Substitutions in a minibinder against a Pichia GST C-terminal domain-containing protein

The binder covers a surface of the target, a GST C-terminal domain-containing protein from Pichia, where several helices meet a set of loops. Aromatic side chains lie there among charged and polar ones. All structures here are computed, so every effect on binding is a prediction and none is a measurement.

Target sequence: MTFGTLYYHPDYARSNWLVALGDYLGLTIEGKVAADSTEFPESFPLKRTPAFISSDGFKLTESLAIAFYIVNSSSKPEIAGKTVQEQANNWRWYSYLTSDMVNHVGSIYFAKTEEEKASAVETMNKNLEYIDNRLSDFKFLVGDTILVCDIFARSYFRMLQHFKVDFSNYKNIENYVSVVAKHPIFSETKHE

Starting binder, a helical chain of 63 residues: DDEEAEIIRAALQKFFNDPGDASEFFGVTAEDIEKMDLDELENLFVELFGSYVLEQYLRSEAQ

Structure prediction before any mutation:
């Protein structure tokens, strides 16, 4: 019995990891490529992914909200933090990655002048340094335990590597990504 | 509209032709992009680069 259906692009970091999150938490989520699904535009007028429909018809958009719903529908909600402060930090870091950092590749690639490009690179480096400094004091973004924000962060940084973003000067980020990549959730990622 | 679709299509086709493994990583070919409608093009662009970048890019290209 499925928990619901996720409409997504199968190889894109913000979307494809949510099926694996469900699997890890014992919630079976059927993944569908949105472009191949005639019901997708009828249910989600903005036609944005990821988009989620539970088996009983609850519709949801925004990857953060969908992750929140999956986690809190599971028997293991502590993967997003045990205390209110840990939970706040988990969603603070998730939000930071999806809001403040999502624009870096595009801002650099589509810059129209050398000044715009240099400014975009400077902004990206400030954000990377912010995370790298955080990781000099904490093993993971929130503390000593891998949380949902770390799982997303690893997927996000893997995507940046495919866009040829060089963060070799940020050794704490490099080590962090390699350690988080060993989490069992990633050994079960697949797309059929 | 048709003008916006062609602006986004051209940007995506250039991007996927430039990066070494982006087309292979995302499973998206130039042929796929050629067939996409405006909503599909916007969705792919936003998923890759964010909605803010799309707004700024469209504004700058539309003059």
């Amino acid at each position: 019995m499925t928990f619901g259906t996720l409409y997504y692009h199968p190889d894109y970091a913000r979307s494809n990891w949510l099926v694996a999150l469900g699997d890890y938490l014992g919630l079976t989520i059927e993944g569908k490529v949105a472009a191949d699904s005639t019901e997708f535009p009828e249910s989600f007028p903005l036609k944005r992914t990821p988009a989620f429909i539970s088996s009983d018809g609850f519709k949801l958009t925004e990857s953060l909200a969908i992750a929140f719903y999956i986690v809190n529908s599971s028997s293991k909600p502590e993967i997003a933090g045990k205390t209110v402060q840990e939970q706040a930090n988990n969603w603070r870091w998730y939000s930071y990655l999806t809001s403040d950092m999502v624009n870096h590749v595009g801002s650099i690639y589509f810059a129209k002048t050398e000044e715009e490009k240099a400014s975009a690179v400077e902004t990206m480096n400030k954000n990377l340094e912010y995370i790298d400094n955080r990781l000099s004091d904490f093993k993971f973004l929130v503390g000593d335990t891998i949380l949902v924000c770390d799982i997303f962060a690893r997927s996000y940084f893997r995507m940046l590597q495919h866009f040829k973003v060089d963060f070799s000067n940020y050794k704490n980020i490099e080590n962090y990504v390699s350690v988080v990549a060993k989490h069992p959730i990633f050994s079960e990622t697949k797309h059929e | 509209d048709d003008e916006e679709a062609e602006i986004i299509r051209a940007a995506l086709q250039k991007f996927f032709n430039d990066p070494g493994d982006a087309s292979e990583f995302f499973g998206v070919t130039a042929e796929d992009i050629e067939k996409m409608d405006l909503d599909e093009l916007e969705n792919l662009f936003v998923e890759l680069f964010g909605s803010y970048v799309l707004e700024q890019y469209l504004r700058s290209e539309a003059q």

In the starting model, the binder's first helix lies against target Y109 and F110, and its second against H162 and F163. Its fourth runs past target Y12, R14 and the loop from K47 to T49, while its fifth meets N103, G106 and F110. Each step makes one or more substitutions in the incumbent, the best design so far, and is compared with it.

The first step, F15Q/F25L/Y52W, is inferior by the score. Binder F15 in the first helix packs against target Y109 and F163, whereas the polar glutamine keeps only Y109. L25 still rests on target H162, but W52 hardly reaches N103, which the tyrosine contacts. Binder K14 and D18 also lose their hydrogen bonds to Y109. A loosened hold around that ring is a plausible cause, though the three substitutions cannot be separated.

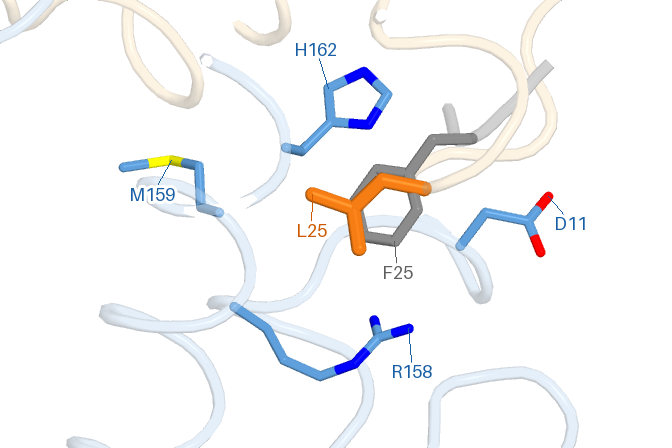
F25L near target D11, R158, M159 and H162, with the old side chain gray, the new one orange and target residues blue. In every panel, a dashed line is a polar contact in that particular model; the text goes by what most predictions agree on, which may be fewer bonds.

Next comes D18E, which leaves the score about level. Either acid at this first-helix position hydrogen bonds to target Y109 and packs against it, so the extra methylene seems to be accommodated. Hydrogen bonds elsewhere come and go with no net benefit, and D18 stays.

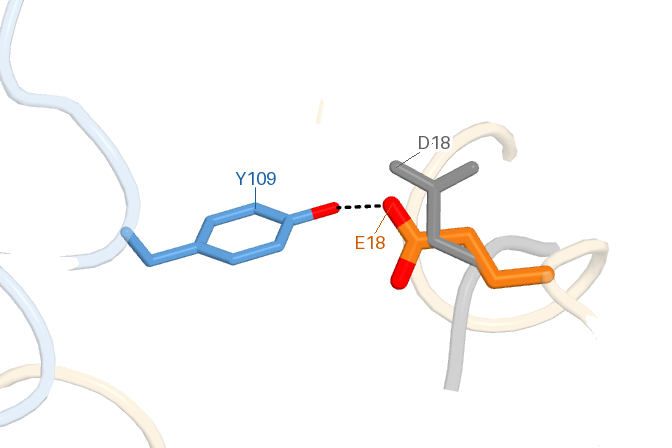
D18E beside target Y109.

G20N/F25M/E47F gives a design that the score rates inferior. In the second helix, position 20 only grazes the target before and after, and M25 keeps the contact with target H162. The larger change is in the fourth helix. Binder E47 hydrogen bonds through its backbone to target Y12 and R14, bonds to T49 and packs on Y12. Phenylalanine lies against target R14 and S15 without any of those bonds. Burying a ring in this polar site may be the cost, although it is not tested alone.

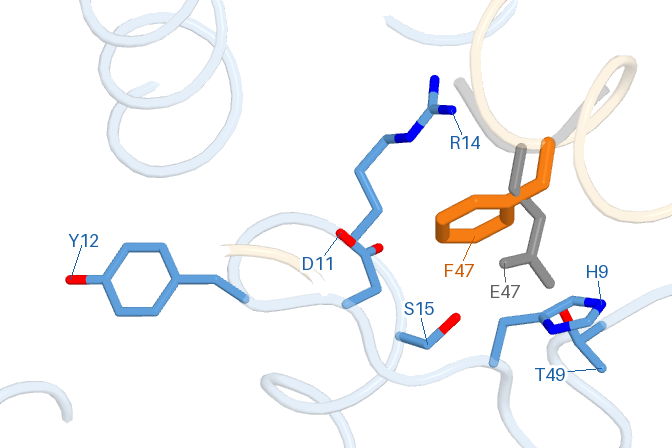
E47F among target H9, D11, Y12, R14, S15 and T49.

With E47R as the only substitution, the design is inferior by the score. The arginine rests on target H9 and makes none of the glutamate's hydrogen bonds, while binder N43 and V46 each lose one too. A long, positive side chain probably fits poorly so close to target R14, and appears to unsettle its neighbours.

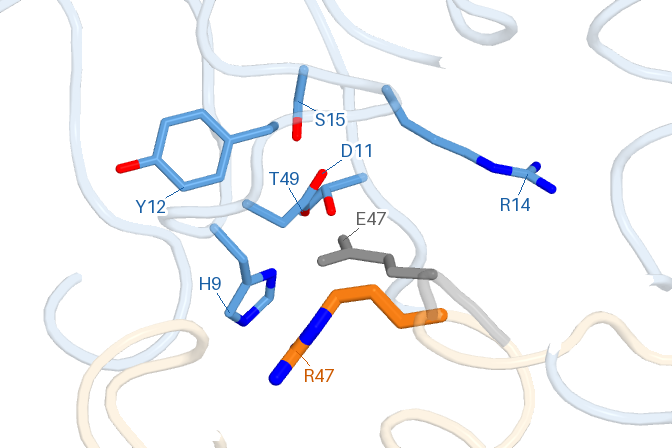
E47R with target H9, D11, Y12, R14, S15 and T49.

F49A is far inferior by the score. Binder F49, in the fourth helix, packs against target V105, G106 and F110. Because glycine has no side chain, G106 leaves room for a ring to lie close to the target helix. Alanine cannot fill that space, and the variant has no reliably modelled binding position, which suggests that this ring is an anchor.

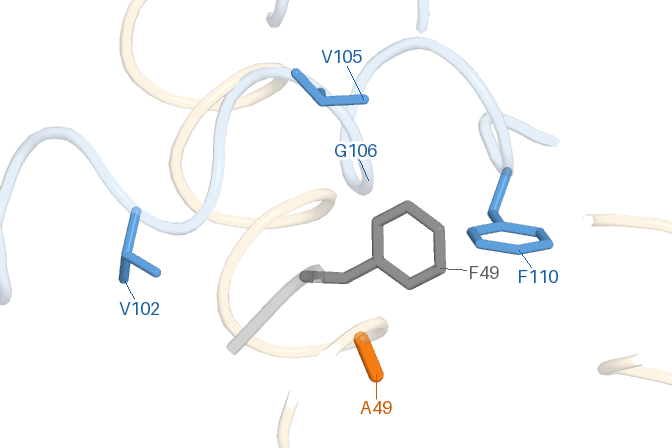
F49A, laid onto the earlier design's pose, with target V102, V105, G106 and F110.

The combination E47R/F49W/Y57F also proves far inferior by the score. The binder cannot be placed with confidence, so its new contacts are unknown. E47R is already unfavorable alone. Tryptophan may be too bulky for the space that F49 fills, and Y57F removes a hydroxyl from a fifth-helix ring that packs on target F110, but neither effect is isolated.

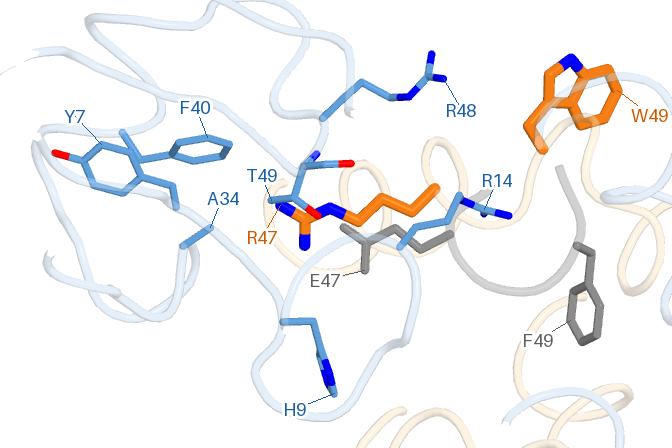
E47R and F49W, laid onto the earlier design's pose, with target Y7, H9, R14, A34, F40, R48 and T49.

For E47D, the score is essentially unchanged. Aspartate preserves the backbone hydrogen bonds to target Y12 and R14 and the bond to T49. It gives up packing on Y12 but adds a bond to the T49 backbone. Set beside phenylalanine and arginine, this suggests that the site prefers an acid and accepts either length. The incumbent keeps E47.

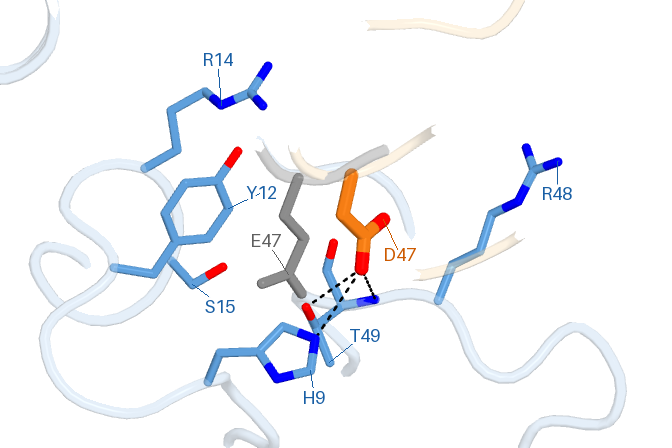
D47 in place of E47, near target H9, Y12, R14, S15, R48 and T49.

K14E/F15M/F45L comes out inferior by the score. In the incumbent, the backbone of binder K14 hydrogen bonds to target Y109, F15 packs on Y109 and F163, and F45 in the fourth helix packs on F110. The variant reverses a charge and removes two rings facing this aromatic patch. Its placement is too uncertain to show which change matters.

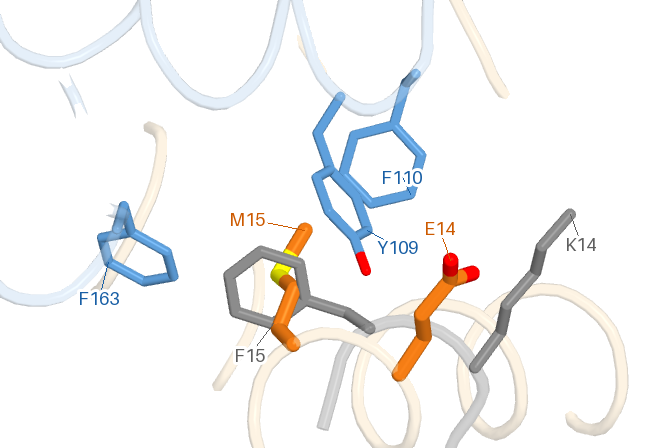
F15M and K14E near target Y109, F110 and F163.

By the score, A11I/K14M/F15V is inferior as well. All three lie in the first helix. Isoleucine adds bulk where binder A11 meets target F110, methionine removes the charge at 14, and valine has much less reach than F15. No dependable pose emerges to explain the result. Every variant lacking F15 has fared worse, but always with other substitutions present.

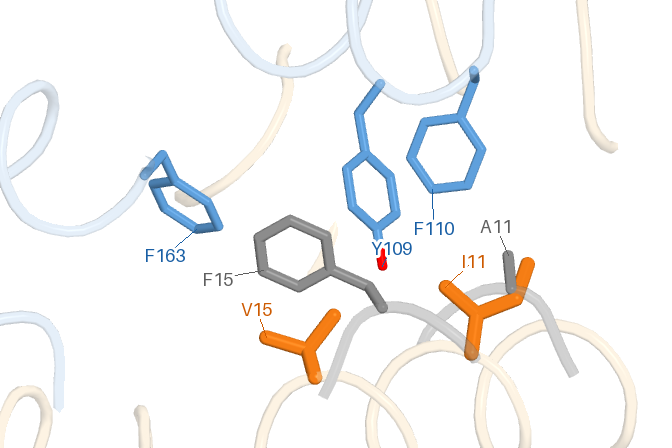
F15V and A11I near target Y109, F110 and F163.

F26M is superior by the score and becomes the incumbent. In the second helix, binder F26 packs on target Y12 and F163. Methionine keeps the F163 contact, and nearby binder A22 now reaches that ring too. A slimmer, flexible side chain may let the helix settle closer while keeping the contact nonpolar.

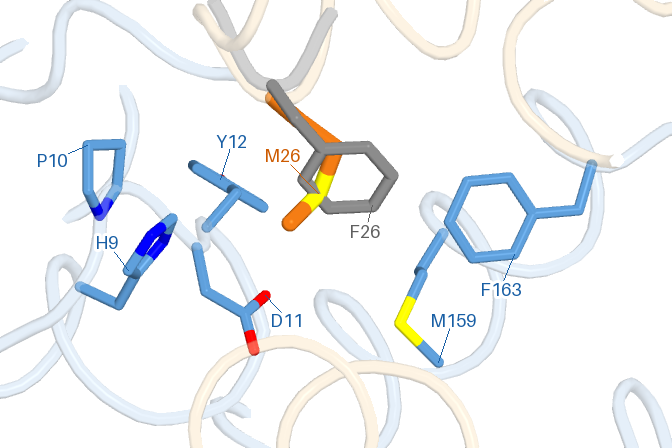
F26M among target H9, P10, D11, Y12, M159 and F163.

On that background, P19Y makes a design superior by the score. Binder P19, in the loop after the first helix, has no consistent contact with the target. Tyrosine reaches target Y109, F163 and K164, extending the packing over the aromatic patch, which is the likely source of the gain. Elsewhere, binder E42 forms a salt bridge with target R48, and binder D21 loses its hydrogen bond to H162. Y19 is carried forward.

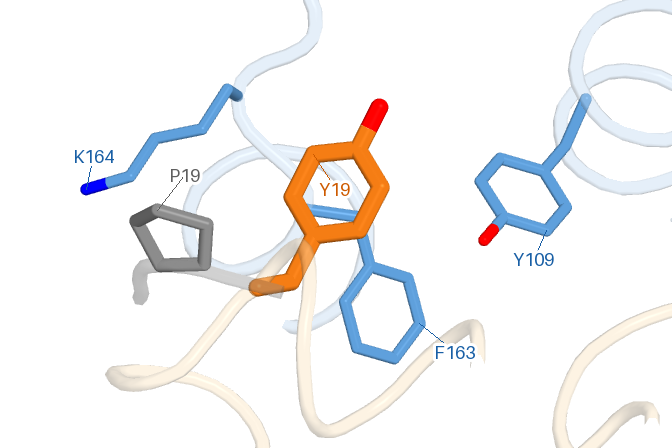
P19Y with target Y109, F163 and K164.

The score finds A11G/D21E/S51E superior, and all three substitutions join the incumbent. Two of them reduce contact. G11 only brushes target F110, and E21 gives up the salt bridge that D21 makes at this stage with target K164. In the fifth helix, however, S51 scarcely touches the target, whereas E51 forms a salt bridge with target R48. Binder V46 now packs against that arginine too. The new charge pair is an appealing explanation, but no variant tests it alone.

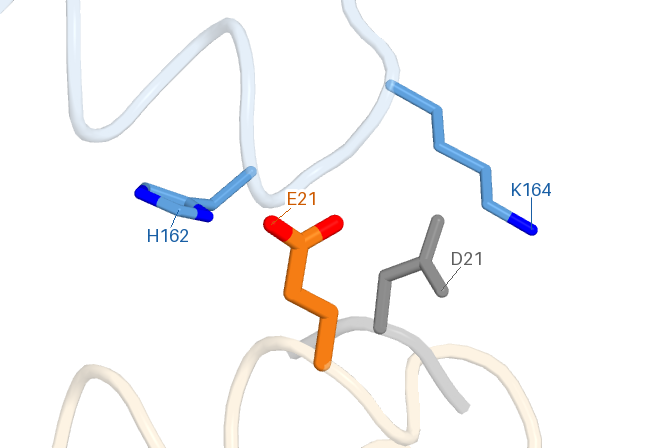
D21E near target H162 and K164.

L48A yields a design far inferior by the score. Binder L48, in the fourth helix, packs on target F163, while alanine merely grazes R14. The binder shifts position, K14 loses its hydrogen bonds to target Y109, and F15 trades target V105 for F110. Leucine seems to supply the nonpolar bulk that keeps the whole interface in register.

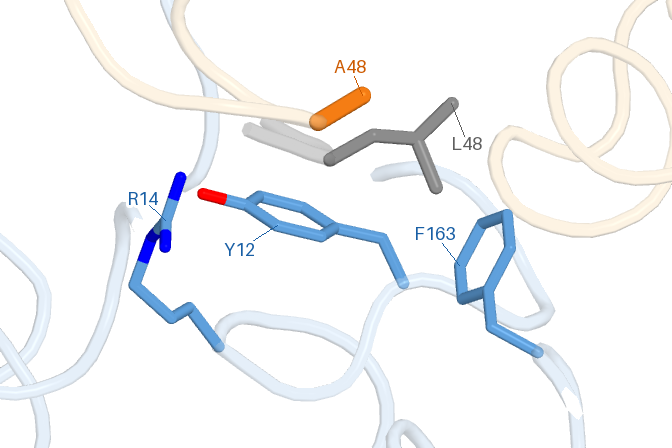
L48A with target Y12, R14 and F163.

V46R/Y57H/S60E is likewise far inferior by the score. Where binder V46 offers a neutral surface to target R48, arginine brings a second positive charge. In the fifth helix, H57 still packs on target F110, and E60 contacts K112 but sits near the negative target E116. Binder N43 also loses its packing on R48 and its hydrogen bonds to target T49. Repulsion at either site could contribute.

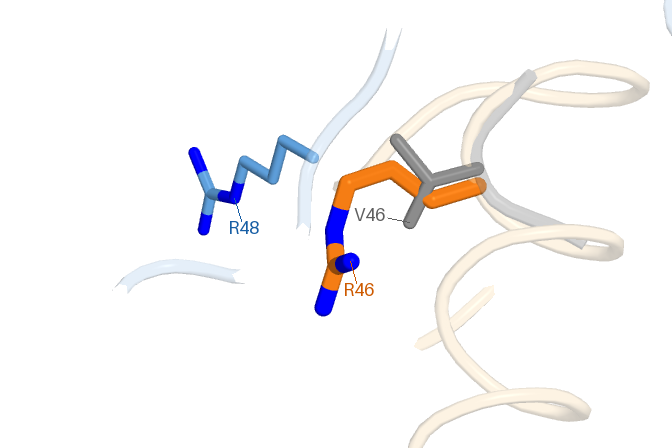
V46R beside target R48.

With E40Q/V46R/L48A, the result is far inferior by the score. Q40 in the fourth helix leaves target A35 and only skims K47. Binder R46 again crowds the like-charged target R48, and A48 loses F163, with the same loss of hydrogen bonds from binder K14 to target Y109 as before. Since L48A alone causes a large drop, this step says little about the other two.

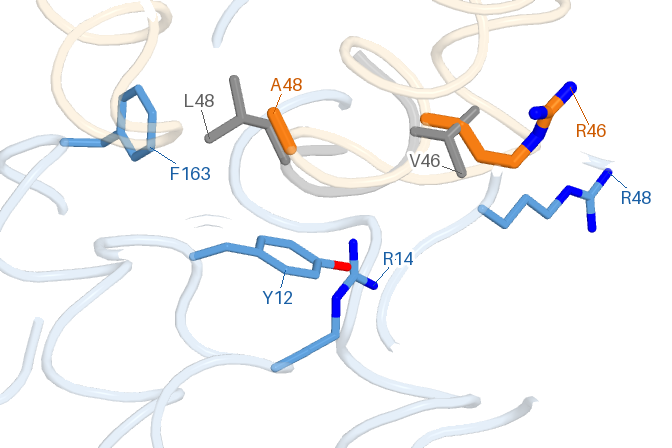
V46R and L48A with target Y12, R14, R48 and F163.

E40Q by itself ties with the incumbent on the score, or nearly so. Binder E40 packs against target A35, and glutamine instead hydrogen bonds to that residue's backbone. The negative charge appears dispensable here, so E40Q is unlikely to explain the previous drop. E40 is retained.

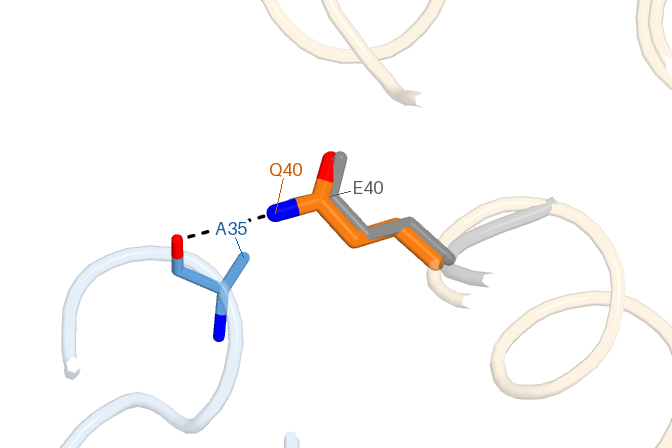
E40Q beside target A35.

I7V makes no appreciable difference to the score. Neither side chain at this first-helix position keeps contact with the target, so removing a methyl group has little to disturb at the interface. The incumbent keeps I7.

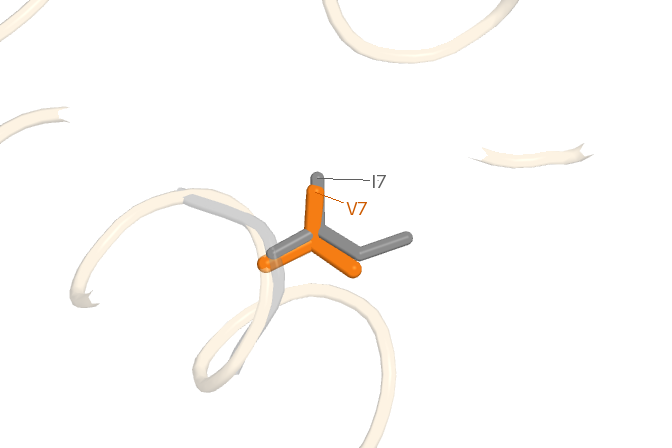
I7V, with no target residue close enough to be drawn.

The best design overall carries A11G/P19Y/D21E/F26M/S51E. It is far superior to the start by the score, and its interface is predicted with confidence.

Final binder: DDEEAEIIRAGLQKFFNDYGEASEFMGVTAEDIEKMDLDELENLFVELFGEYVLEQYLRSEAQ

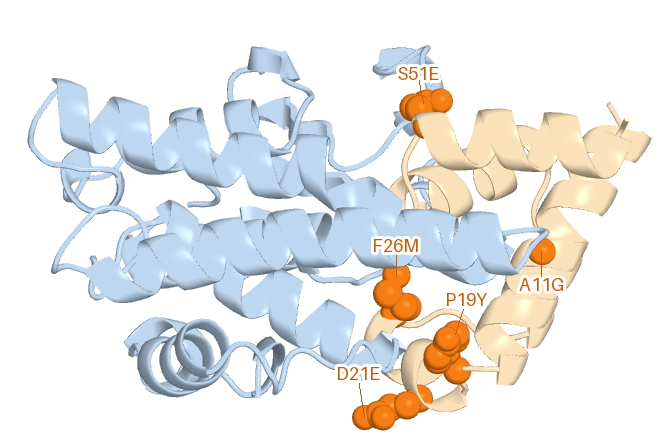
The final complex, with the target pale blue, the binder pale orange and side chains that differ from the start as orange spheres.

The predictions favor a binder that covers the target's aromatic patch with well-fitted nonpolar side chains. Binder F49 over target V105, G106 and F110, and binder L48 against F163, have the clearest support, since shrinking either to alanine is very costly. Tyrosine at binder 19 extends the cover to target Y109, F163 and K164. At binder 26, methionine is preferred to phenylalanine, and in the final model it lies against target P10 and Y12. Binder F15 and F45 also look worth keeping, though the evidence comes only from combined substitutions.

On the polar side, the models favor an acid at binder 47, near target Y12, R14 and T49. Target R48 appears suited to a neutral residue at binder 46 and a glutamate at 51, although neither is tested alone. Conservative changes at binder 7, 18 and 40 make little difference. The predictions argue against small side chains at 48 and 49, against arginine at 47 and probably a ring there, and, less firmly, against placing like charges beside target R48 or E116.